# Shaping a minibinder against a YbjN domain-containing protein

A tryptophan sits on one of the target's strands, offering its broad ring to the second helix of a 72-residue minibinder. The target is a YbjN domain-containing protein from Bacteria candidate phyla, and the sequence may be just one domain of it.

Target: MFNKKQQAQKDGLDIVYYEKMVNDLLSSFGLDPEKCRHRPRTLWSAYRGSALVYIDIFKLEDIDYIEISCPIMLLPSRNLLVFYKKLLEFNYQLMGVKFFVRDQWVYLAENRGLKGLDSDELKGMIERVSYHADRLDEALIEEFKSQTD

Starting binder: EDPFIFLDDDDPEYIEKRFEKKMKFYMEIFDNLKERIKKNPDDEYLPERLRIIRRFIERMVFFFLRLLAQEQ

The binder has an N-terminal loop followed by two helices. Each candidate makes one or more swaps in the reference, which is the best design so far. All structures and binding changes come from a model's predictions of the interface, and none is measured.

## 1. Position 46

What happens if the binder's second helix changes from L to E at position 46?

Result: Predicted binding is sharply reduced. Binder L46 only grazes target D149, and with glutamate the model cannot place the binder reliably. An acid beside an aspartate may be repelled, or the leucine may support the binder's own fold. The starting design remains the reference.

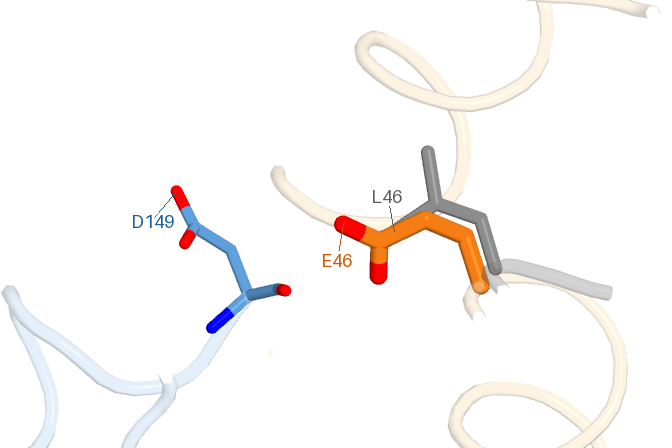
L to E at position 46 near target D149, overlaid on the earlier pose, with the old side chain gray, the new one orange and target residues blue. Here and below, any dashes link polar atoms that lie close in one sampled model; a bond that most other predictions lack is treated as absent in the text.

## 2. Positions 3 and 8

How does the loop respond to P to A at position 3 together with D to N at position 8?

Result: Predicted binding is essentially unchanged. Binder P3 just brushes target Y47, and alanine finds no lasting partner. Binder N8 gains a hydrogen bond to target R48, where the aspartate had no stable contact. A new hydrogen bond evidently does not guarantee a better interface. Neither swap is kept.

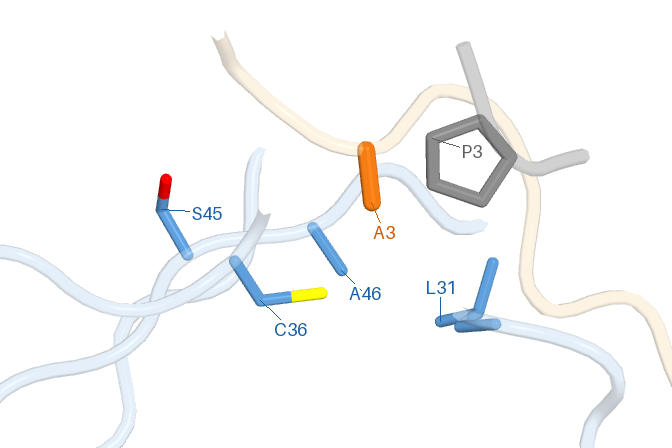
P to A at position 3, with target L31, C36, S45 and A46.

## 3. Positions 25 and 60

What follows from F to K at position 25 in the first helix and M to L at position 60 in the second?

Result: The pair is expected to reduce affinity, and the binder's placement becomes uncertain. Binder F25 lies across target E138, I141, E142 and K145, whereas M60 hardly reaches target Y47. Losing the ring is the likelier cause, though the swaps are not separated. Both are dropped.

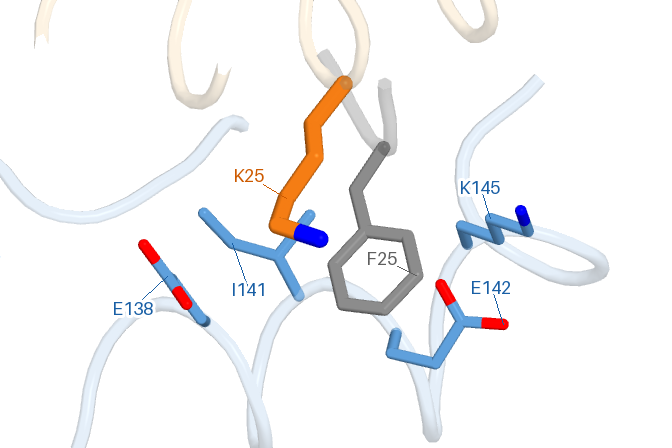
F to K at position 25, with target E138, I141, E142 and K145.

## 4. Position 56

What does F to P at position 56 do in the second helix?

Result: Predicted binding is reduced, with no dependable model of the complex. Binder F56 rests against target P71 and W105, the tryptophan on the strand. Proline removes that aromatic surface and lacks the backbone NH a helix needs, so both packing and fold may suffer. F56 stays.

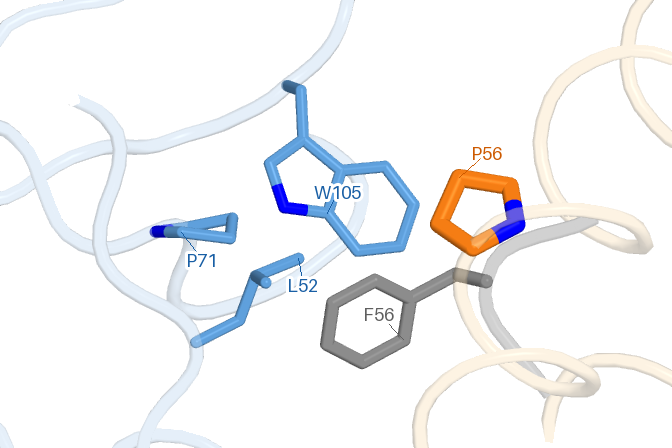
P modelled in place of F at position 56, with target L52, P71 and W105.

## 5. Positions 49 and 60

How does the second helix fare with R to H at position 49 and M to W at position 60?

Result: A large loss of affinity is predicted, and no convincing pose emerges. Binder R49 lies against target L74 and hydrogen-bonds to target Q104 and the backbones of L75 and D149. Histidine is probably too short to span these partners, but the bulky tryptophan near target Y47 could also be responsible. The reference is unchanged.

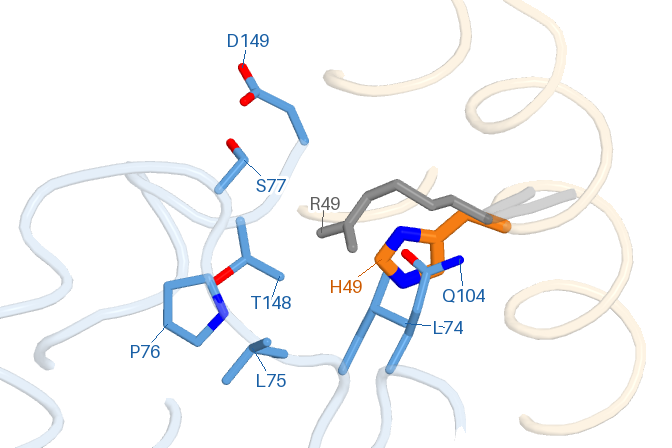
R to H at position 49, with nearby target residues including L74, L75, Q104 and D149.

## 6. Position 3

What comes of P to Q at position 3 in the loop?

Result: This swap is expected to enhance affinity. Where proline only skimmed target Y47, binder Q3 reaches target L31, D32 and K35 and hydrogen-bonds to the D32 backbone. Its own backbone pairs with that of Y47, while binder D2 and F4 settle against the same tyrosine.

Alanine brought no such gain alongside N8, so the longer polar side chain probably matters beyond the removal of proline. This candidate becomes the reference.

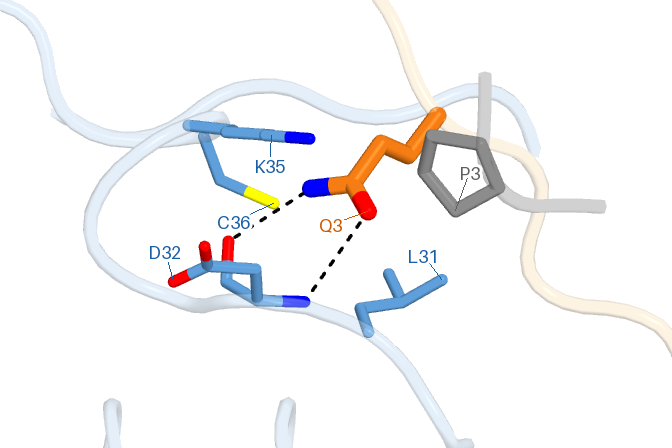
P to Q at position 3, with target L31, D32, K35 and C36.

## 7. Positions 2 and 15

What if the loop takes D to L at position 2 and the first helix takes I to Y at position 15?

Result: Predicted binding falls steeply, and the model finds no trustworthy arrangement. In the reference, binder D2 touches target Y47 and binder I15 sits against target G49. A tyrosine may be too large so close to the target's backbone, but either swap could account for the loss. Neither is kept.

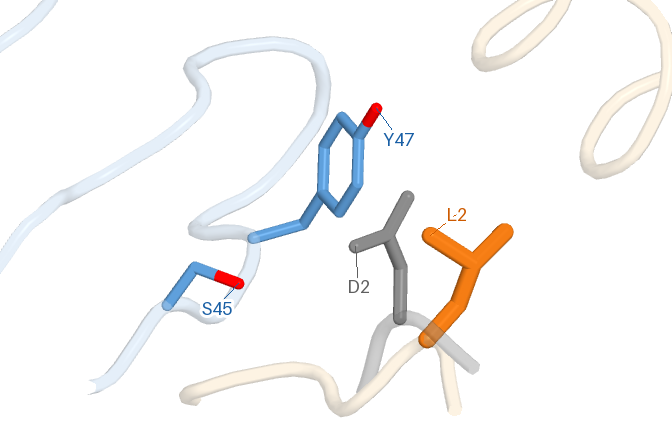
D to L at position 2, with target S45 and Y47.

## 8. Positions 25 and 36

How do F to W at position 25 and R to I at position 36 affect the first helix?

Result: Together they are expected to reduce affinity. Binder W25 keeps target E138, I141 and E142, adding a hydrogen bond to E142, but loses K145. Binder I36 still touches target D149, although it lacks arginine's complementary charge. Either change could matter, and both are discarded.

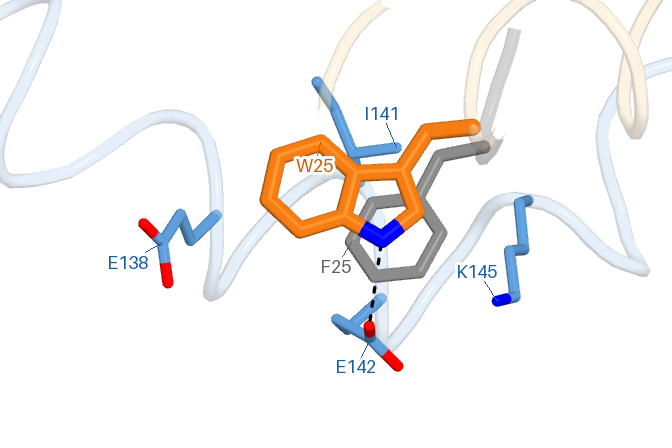
F to W at position 25, with target E138, I141, E142 and K145.

## 9. Positions 21 and 33

What is the effect of K to Y at position 21 and L to Y at position 33, both in the first helix?

Result: Predicted binding is greatly reduced. Binder Y21 gains contacts with target I141 and E142 but gives up lysine's salt bridge to E138. Binder Y33 keeps target D149 and adds L74 and a hydrogen bond to the T148 backbone. Farther away, binder I5 leaves target F29 and R48. The lost charge pair and loosened loop may outweigh the gains, and the reference stands.

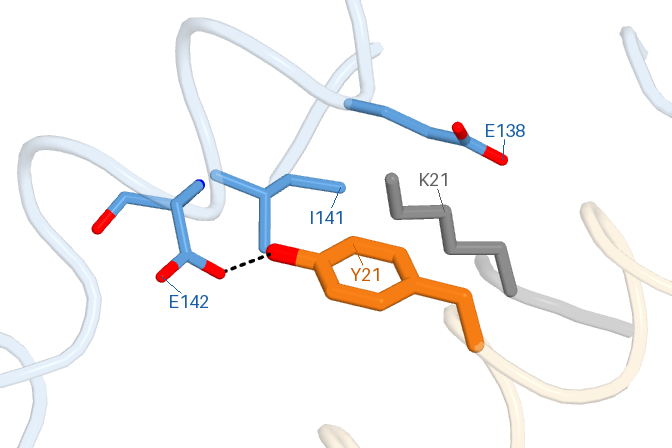
K to Y at position 21, with target E138, I141 and E142.

## 10. Position 32

Does N to Q at position 32 in the first helix make a difference?

Result: Affinity is expected to stay about the same. Binder N32 lies at the fringe of target K145, S146 and D149, and the longer glutamine rests on D149. Extra contact at this polar edge seems to be worth little, so N32 remains.

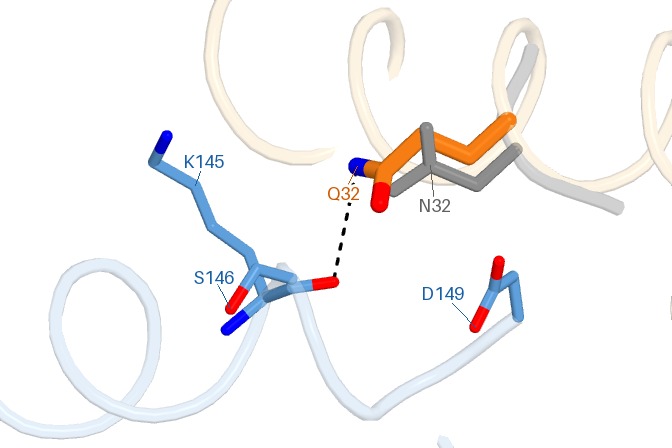
N to Q at position 32, with target K145, S146 and D149.

## 11. Positions 7 and 21

What happens with L to F at position 7 in the loop and K to R at position 21 in the first helix?

Result: Predicted binding is improved. Binder F7 keeps leucine's contacts with target F29 and R48 and extends to K123 and E127, whose side-chain carbons can lie against a ring. Binder R21 preserves the salt bridge to target E138. The wider reach of F7 is a plausible explanation, though arginine may contribute. Both swaps enter the reference.

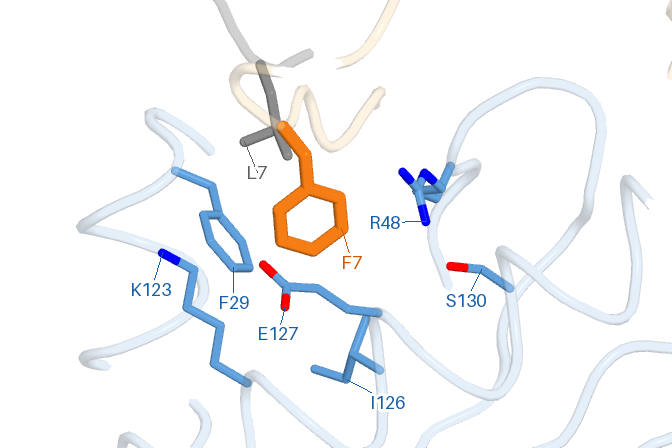
L to F at position 7, with surrounding target residues including F29, R48, K123 and E127.

## 12. Position 19

How does the first helix respond to F to R at position 19?

Result: The swap is expected to reduce affinity. Binder F19 lies against target Y47 and S50. Arginine keeps S50 and hydrogen-bonds to the target's G49 backbone, but loses Y47. Ring-to-ring packing seems more useful here than a polar bond, and F19 is retained.

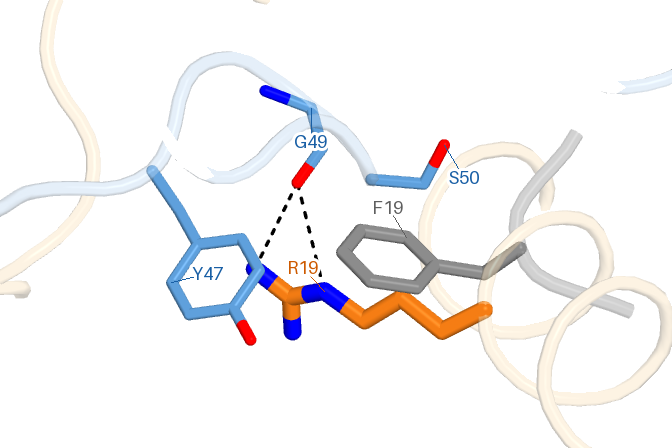
F to R at position 19, with target Y47, G49 and S50.

## 13. Positions 3 and 25

What follows from Q to D at position 3 in the loop and F to P at position 25 in the first helix?

Result: Predicted binding drops heavily, and the binder shifts on the target. Binder D3 holds none of glutamine's contacts, and D2 and F4 come away from target Y47. Binder P25 keeps only target I141 and may distort its helix. With two contact patches disturbed at once, the loss cannot be assigned to either. Both swaps are dropped.

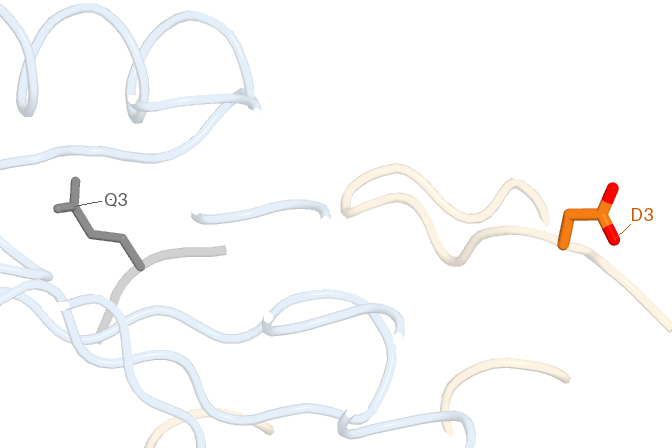
Q to D at position 3, with no target residue close enough to be drawn.

## 14. Positions 2 and 28

What comes of D to L at position 2 in the loop when paired with E to N at position 28 in the first helix?

Result: A much lower affinity is predicted. Binder L2 touches target Y47 as aspartate did, but N28 loses glutamate's salt bridge to target K145. Binder R21 and K22 also lose packing against target E138. That suggests a loosened helix, yet L2 has now appeared in two poorly faring pairs and may share the blame. The reference is kept.

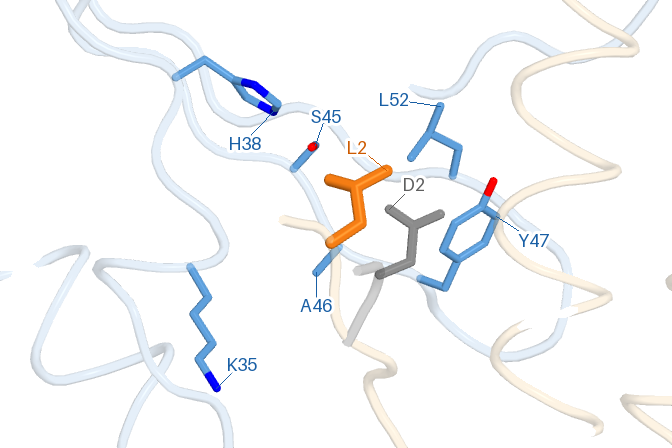
D to L at position 2, with nearby target residues including S45, A46 and Y47.

## 15. Position 59

What does R to L at position 59 do in the second helix?

Result: Predicted binding is reduced. Binder R59 hydrogen-bonds to target S45 and Y54 and lies against target L52. Leucine is shorter, cannot make those bonds, and only brushes target Y47 and Y54. Binder Q3 also loses part of its hold, so the arginine may help seat the loop. R59 stays.

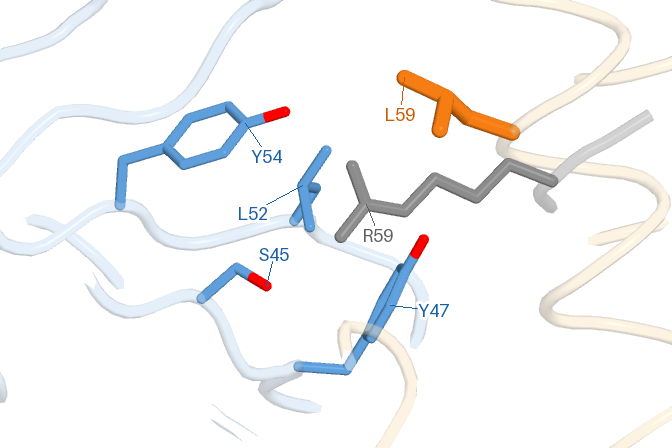
R to L at position 59, with target S45, Y47, L52 and Y54.

## 16. Position 7

How does the loop fare with F to V at position 7?

Result: Valine is expected to reduce affinity. It keeps target R48 but loses F29, K123 and E127, and the salt bridge from binder D10 to target R48 disappears. This isolated swap suggests that the site rewards a side chain large enough to reach across it. F7 remains.

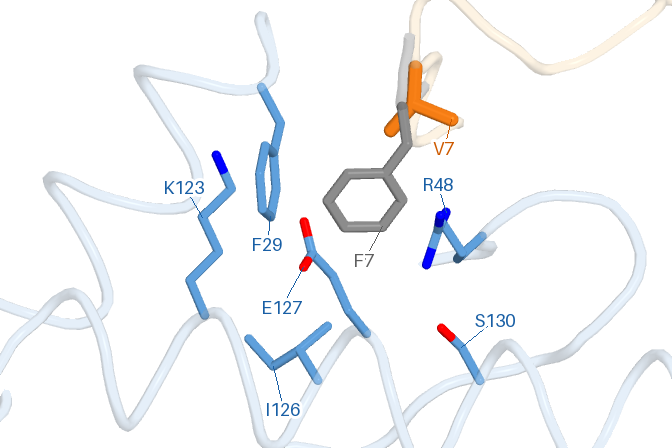
F to V at position 7, with surrounding target residues including F29, R48, K123 and E127.

## 17. Position 25

What happens when F to W at position 25 in the first helix is made alone?

Result: Predicted binding is reduced. Binder W25 contacts target E138 and I141 but misses E142 and K145, and binder R21 loses its packing against E138. The larger ring apparently fits this helical surface less well, so it may also have contributed to the loss in candidate 8. F25 is retained.

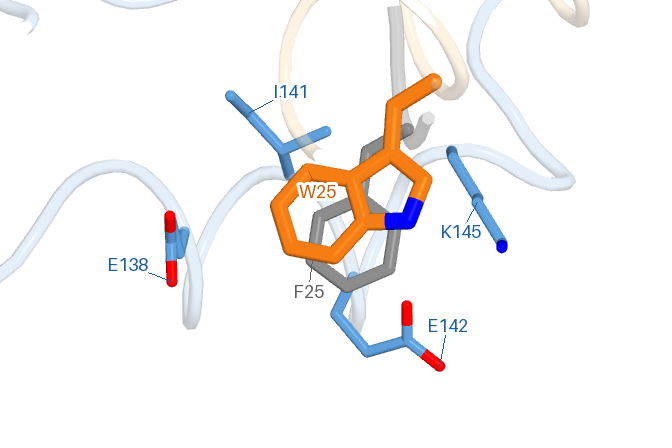
F to W at position 25, with target E138, I141, E142 and K145.

## 18. Positions 15 and 32

What is the effect of I to F at position 15 and N to D at position 32, both in the first helix?

Result: The pair is expected to reduce affinity substantially. Binder F15 keeps target G49 and adds R48, while the new aspartate makes no lasting contact. Binder R18 and K22 lose packing against target E138. The ring might displace the helix, or the acid might be repelled by target D149, but the contacts do not settle it. Neither swap is kept.

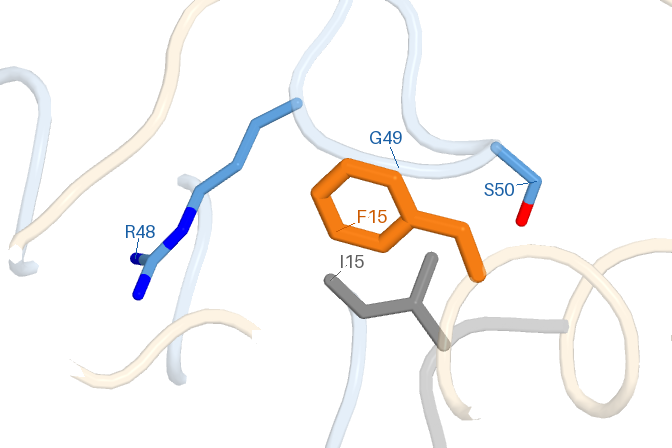
I to F at position 15, with target R48, G49 and S50.

## 19. Positions 5 and 63

What follows from I to W at position 5 in the loop and F to H at position 63 in the second helix?

Result: Predicted binding is improved. Binder I5 touches target F29, A46 and R48 and pairs with the Y47 backbone. Tryptophan keeps these, adds target L31, Y47, V53 and I126, and extends the backbone pairing to G49. Binder H63 stays against target Y47 and gains a hydrogen bond to the G49 backbone.

Fuller occupation of a hydrophobic pocket is an appealing explanation, but neither swap is tested alone. Both are carried forward.

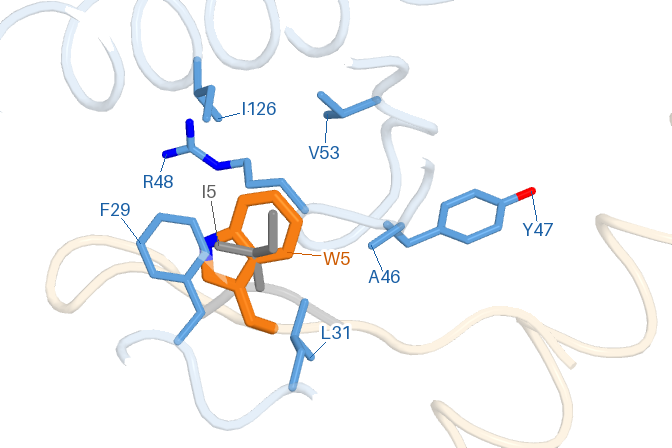
I to W at position 5, with target F29, L31, A46, Y47, R48, V53 and I126.

## The resulting design

Candidate 19 is the best design overall, carrying Q3, W5, F7, R21 and H63. Its interface is modelled with confidence, and its predicted binding is greatly improved over the start.

Final binder: EDQFWFFDDDDPEYIEKRFERKMKFYMEIFDNLKERIKKNPDDEYLPERLRIIRRFIERMVFHFLRLLAQEQ

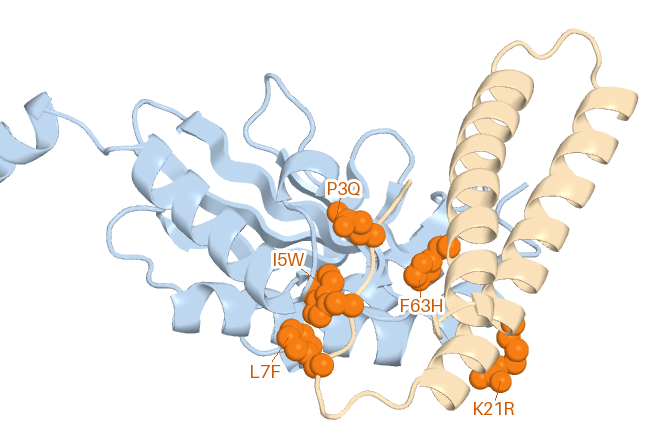
The final complex, with the target pale blue, the binder pale orange and the side chains that differ from the start as orange spheres.

## What this target wants

The predictions favor a binder loop that pairs with the target's backbone at Y47 and G49. They prefer glutamine at binder position 3, reaching toward target D32, and large aromatics at positions 5 and 7 around target F29. The W5 preference comes only in combination with H63.

In the binder's first helix, they favor F19 against target Y47 and F25 across target I141 and its neighbors. Charges complement the target: binder R18, R21 and K22 face the acidic patch of D134, D137 and E138, while binder E28 meets target K145. In the second helix, they favor F56 against target W105 and long hydrogen-bonding arginines at positions 49 and 59. The support for R21, E28 and R49 comes from paired swaps, and R18 and K22 are never varied.

The predictions argue against proline in the contacting helices, glutamate at position 46, a small side chain at 7, arginine at 19, tryptophan at 25 and leucine at 59. Leucine at 2 and aromatics at 15 are also suspect, though only tried in pairs. Extra bulk appears useful where the target has room for it, and seems a poor trade when it costs an existing salt bridge or a close fit.